Mutating a nanobody against a MaoC-like domain-containing protein

The nanobody covers a surface of a MaoC-like domain-containing protein from Pseudomonadota that comprises a largely hydrophobic N-terminal loop, the following strand, the end of a helix and a pair of arginines near the C-terminus. All structures and binding outcomes here, however plausible, are computed rather than measured.

Target sequence: MTLALVPYPPQVELTCGPVTSLDLALFAAASGDHNLLHLDPAAAQAAGFDRPVVHGMLTMAYTARLCSSHFGAGSVRALQTRFTGVAKLGDTVKIEARLARMEGAQAVYELSARAQGGGELMAGTARIERRSAA

Starting nanobody: QVQLVESGGGMVQPGGSLRLSCAASGFIFSDNAMSWVRRAPGKGPEWVSTISSNGISTSYADSVKGRFTISRDNAKNTLYLQMNSLKPEDTALYYCATYDVNSPDDEDHWGQGTQVTVSS

Numbering is sequential along each chain, without an antibody scheme. All mutations are in the binder, and each variant is made from and compared with the baseline, the best design so far.

Variant 1. With glutamate in place of Ile56 and isoleucine in place of Val101, the binder is predicted to bind more tightly than the starting baseline. In CDR2, Ile56 lies against target Leu14 and Arg65, whereas Glu56 forms a salt bridge with that arginine. In CDR3, position 101 and Tyr99 lose their hydrogen bonds to target Arg131, while Tyr99 gains contact with target Phe71. The charge pair may explain the gain, though it is not isolated. Both mutations carry forward.

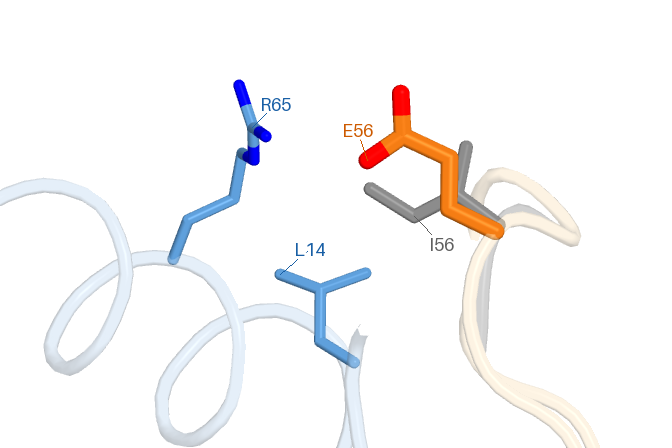
Glutamate (orange) in place of Ile56 (gray), with target Leu14 and Arg65 (blue). In every panel, a dashed line is a polar contact in that particular model; the description keeps to bonds found in a majority of the models.

Variant 2. With tyrosine in place of Ser52 and phenylalanine in place of Pro104, binding is expected to fall far below the baseline. Ser52 in CDR2 sits against target Ser69 and His70, while Pro104 in CDR3 has no lasting contact. No reliable complex emerges, so crowding of the helix by the tyrosine ring is only an inference. Neither mutation is kept.

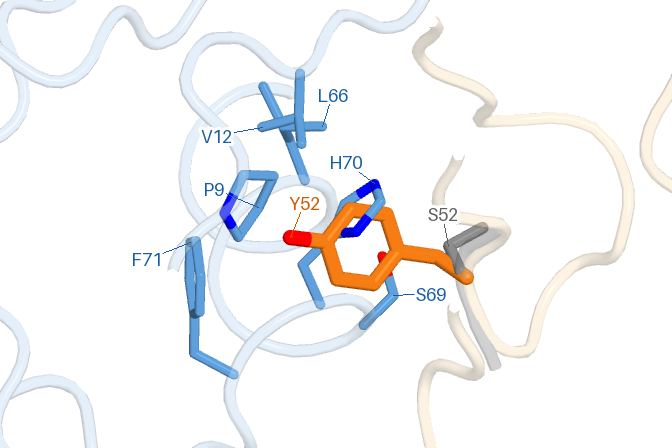
Tyrosine in place of Ser52, overlaid on the earlier pose near target Ser69, His70 and Phe71.

Variant 3. Flag on asparagine in place of Ser53 and isoleucine in place of Asn54: a predicted affinity gain. In CDR2, Asn53 keeps the backbone-to-backbone hydrogen bond with target Ser69 and trades a second bond for packing. Position 54 loses its faint contact with that serine. Elsewhere, binder Val37 meets target Pro7, binder Ile101 meets target Gly72, and binder Tyr99 leaves target Phe71 and regains its bond to Arg131. A subtle reseating may be responsible. Both mutations join the baseline.

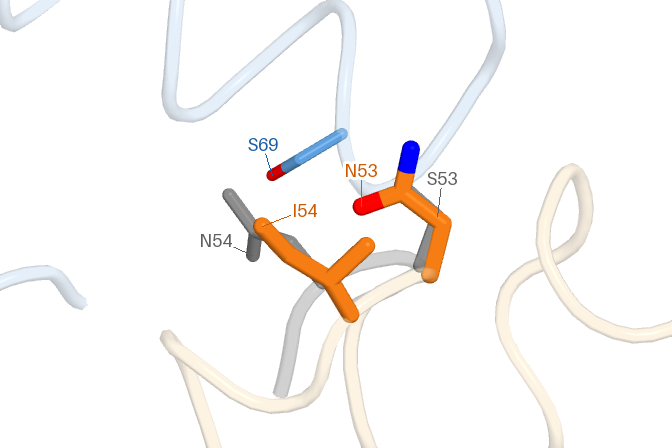
Asparagine in place of Ser53 and isoleucine in place of Asn54, with target Ser69.

Variant 4. Against the target, the variant with threonine in place of Ala33 and valine in place of Ile101 is predicted to perform far worse than the baseline. Ala33 in CDR1 rests on target His70, and Ile101 on target Gly72. The new contacts cannot be modelled reliably, but branched threonine may not fit where a methyl group does. The baseline stands.

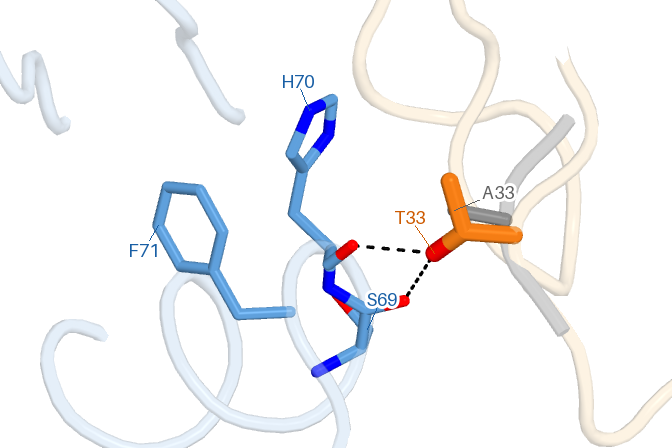
Threonine in place of Ala33, with target Ser69, His70 and Phe71.

Variant 5. With glycine in place of Ser52 and valine in place of Ile101, the modelled grip loosens sharply. Gly52 only grazes target Ser69 and His70, where serine sits snugly. New hydrogen bonds, from Val101 to target Arg131 and from binder Asn53 to target Ser69, do not compensate. Alongside variant 2, this suggests that position 52 needs a small side chain, although neither variant isolates it. Both mutations are dropped.

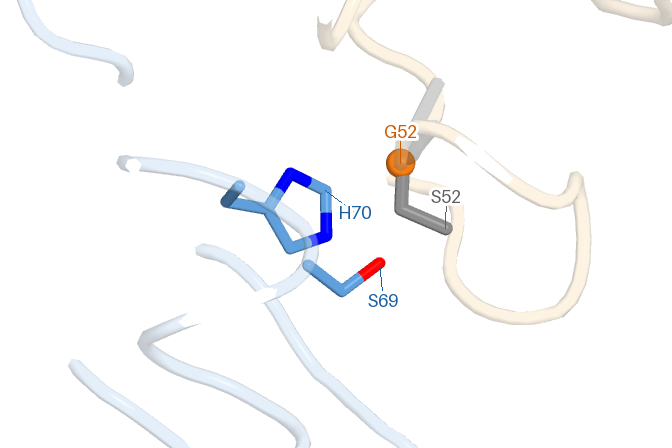
Glycine in place of Ser52, with target Ser69 and His70.

Variant 6. Entry note: with threonine in place of Ala33 and serine in place of Asn102, predicted binding is much weaker than the baseline's. Ala33 touches target His70, Asn102 in CDR3 has no stable partner, and the variant has no dependable placement. Threonine at 33 is shared with variant 4, making it the likelier cause. Neither mutation stays.

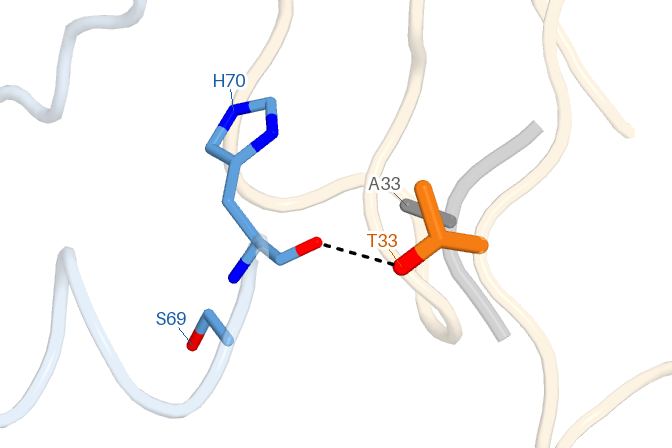
Threonine in place of Ala33, with target Ser69 and His70.

Variant 7. Once the binder has tyrosine in place of Ser59 and isoleucine in place of Asp108, binding is expected to decrease greatly. Ser59 in CDR2 hydrogen-bonds to the backbone of target Gln11 and touches Val12. Asp108 in CDR3 bonds to the backbone of target Val6 and lies along Leu5 and Val6. The new arrangement is uncertain, but isoleucine's side chain cannot hydrogen-bond, and tyrosine holds its hydroxyl much farther out than serine. The baseline is unchanged.

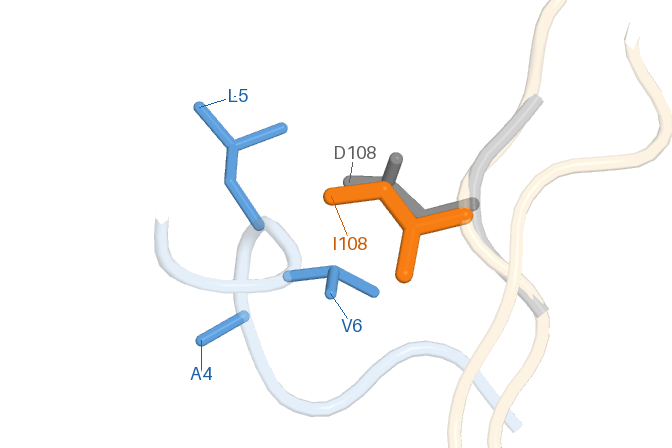
Isoleucine in place of Asp108, overlaid on the earlier pose beside target Ala4, Leu5 and Val6.

Variant 8. Flag on isoleucine in place of Thr98 and leucine in place of Asp108: a large predicted affinity loss. Thr98 in CDR3 only brushes target Val6, whereas Asp108 bonds to its backbone. No trustworthy pose results. As in variant 7, a hydrophobic side chain seems a poor substitute for aspartate, despite the nonpolar neighbours. Both mutations are discarded.

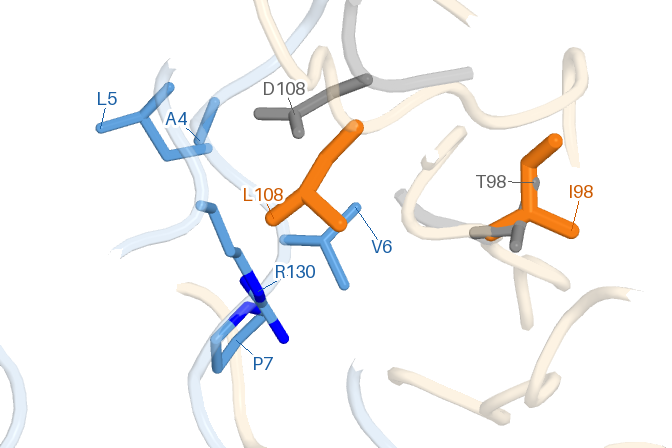
Leucine in place of Asp108 and isoleucine in place of Thr98, overlaid on the earlier pose near target Leu5, Val6 and Arg130.

Variant 9. With tryptophan in place of Thr98 and histidine in place of Asp106, the variant is computed to perform far worse than the baseline. Trp98 still only skims target Val6, and His106 in CDR3 retains little of aspartate's contact with target Arg131. Binder Tyr99 and Trp110 lose hydrogen bonds to the target backbone, and binder Ile101 leaves target Gly72. Removing a negative charge near arginine may hurt, as may added bulk in the loop. The baseline holds.

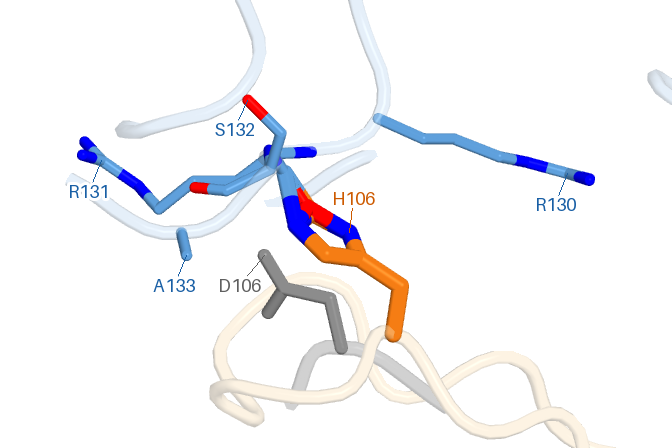
Histidine in place of Asp106, with target Arg130, Arg131, Ser132 and Ala133.

Variant 10. With arginine in place of Asn53 and valine in place of Ile101, the predicted grip loosens greatly. Arg53 keeps the contacts with target Ser69 and adds a hydrogen bond to the backbone of target Ser68, while Val101 loses touch with target Gly72. Binder Asp108 gains a salt bridge with target Arg130, but binder Glu56 loses its bridge to target Arg65. The added positive charge may disturb that pairing. Neither mutation is retained.

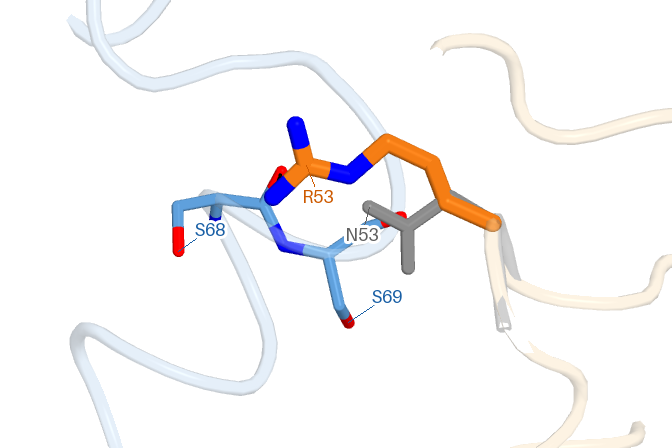
Arginine in place of Asn53, with target Ser68 and Ser69.

Variant 11. Entry note: with aspartate in place of Ala33 and arginine in place of Ala97, the binder is predicted to bind far less tightly. Ala33 rests against target His70, and Ala97 in CDR3 against target Val6. No convincing complex forms, perhaps because both close contacts must now accommodate larger, charged groups. The baseline remains.

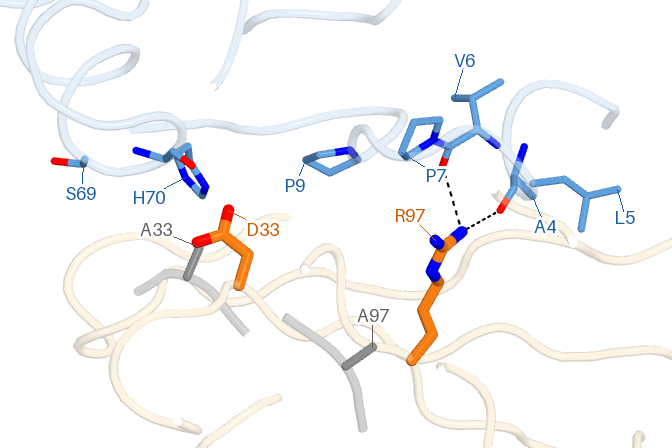
Aspartate in place of Ala33 and arginine in place of Ala97, with target residues including Val6 and His70.

Variant 12. With asparagine in place of Thr58 and tyrosine in place of Thr98, binding is expected to decrease relative to the baseline. Before and after, position 58 in CDR2 just reaches target Glu13, and position 98 just reaches target Val6. The contacts do not explain the loss, and the pair is dropped.

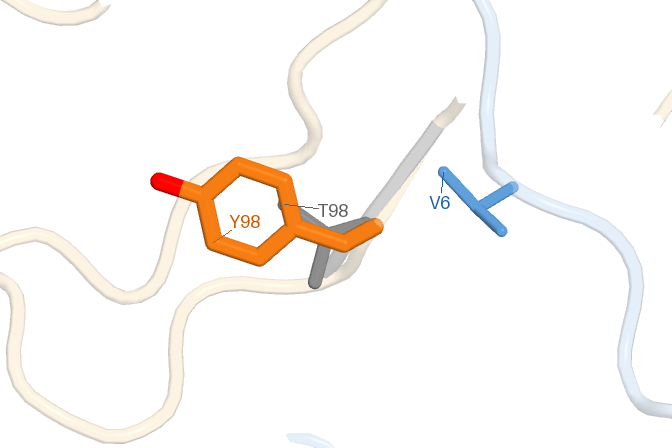
Tyrosine in place of Thr98, with target Val6.

Variant 13. Flag on tyrosine in place of Glu56 and threonine in place of Ser57: a steep loss of predicted affinity. Tyrosine cannot reproduce the salt bridge with target Arg65. Ser57 hydrogen-bonds to target His70 and the backbone of target Glu13, where an extra methyl might interfere. Without a reliable pose, both explanations are tentative. Neither mutation carries forward.

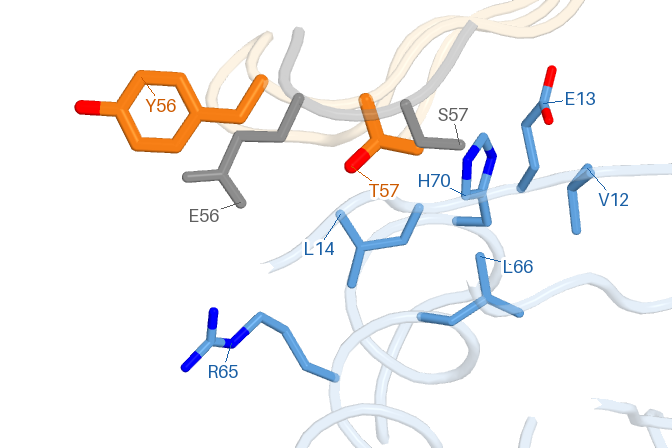
Threonine in place of Ser57 and tyrosine in place of Glu56, near target Glu13, Arg65 and His70.

Variant 14. With glutamate in place of Ala33 and arginine in place of Asn53, the variant is predicted to fare far worse than the baseline. The original residues contact target His70 and Ser69, respectively, and their replacements cannot be placed with confidence. Limited room at position 33 would fit all the variants tried there, though Arg53 also appears in the loss of variant 10. The baseline stays.

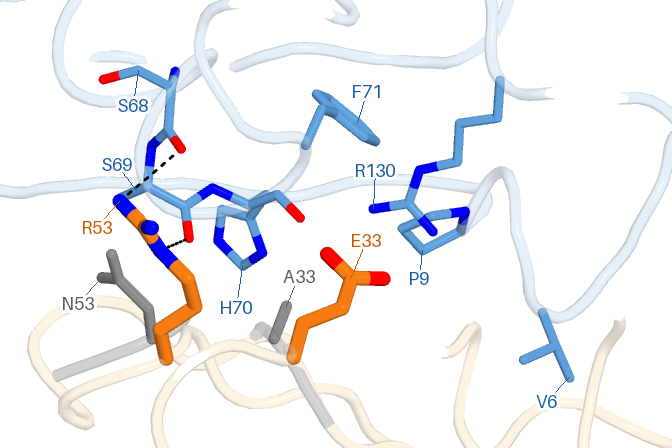
Glutamate in place of Ala33 and arginine in place of Asn53, near target Ser68, Ser69 and His70.

Variant 15. With glycine in place of Ser103 and glutamate in place of Pro104, the modelled grip tightens. Neither CDR3 position contacts the target consistently, before or after. In the binder's framework, Pro45 and Trp110 gain contact with target Leu3, and the Trp110 hydrogen bond moves from the backbone of target Ala4 to that of Leu3. The effect appears indirect, perhaps through a more flexible loop. Both mutations are kept.

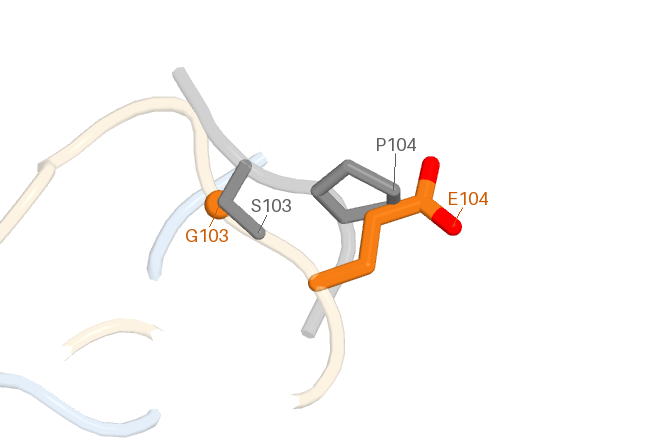
Glutamate in place of Pro104 and glycine in place of Ser103, with no target residue near enough to draw.

Variant 15 is the best design overall and is predicted to bind far better than the start. It carries Asn53, Ile54, Glu56, Ile101, Gly103 and Glu104.

Final sequence: QVQLVESGGGMVQPGGSLRLSCAASGFIFSDNAMSWVRRAPGKGPEWVSTISNIGESTSYADSVKGRFTISRDNAKNTLYLQMNSLKPEDTALYYCATYDINGEDDEDHWGQGTQVTVSS

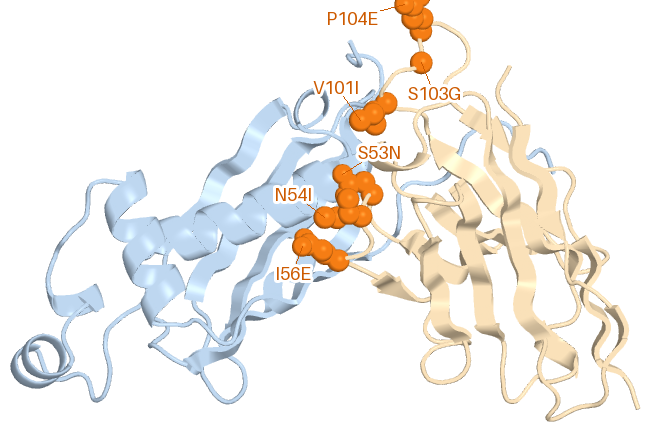
The final complex, with the target pale blue, the binder pale orange and side chains that differ from the start as orange spheres.

The predictions favor a binder that covers the target's N-terminal loop with nonpolar and aromatic side chains: Val37, Pro45, Trp47, Tyr95, Ala97 and Trp110. At the target helix, they favor small binder residues at 33 and 52, a neutral residue such as asparagine at 53, and a negative charge at 56 facing target Arg65. Short polar residues at binder positions 57, 59 and 108 supply hydrogen bonds to the target backbone, while binder Tyr99 lies against target Arg130.

Because the mutations come in pairs, each single-position preference is an inference. With that limit, the predictions argue against enlarging the binder's Ala33, Ala97 or Thr98, putting glycine or tyrosine at 52, placing arginine at 53, or giving up the acidic side chains at 56, 106 and 108.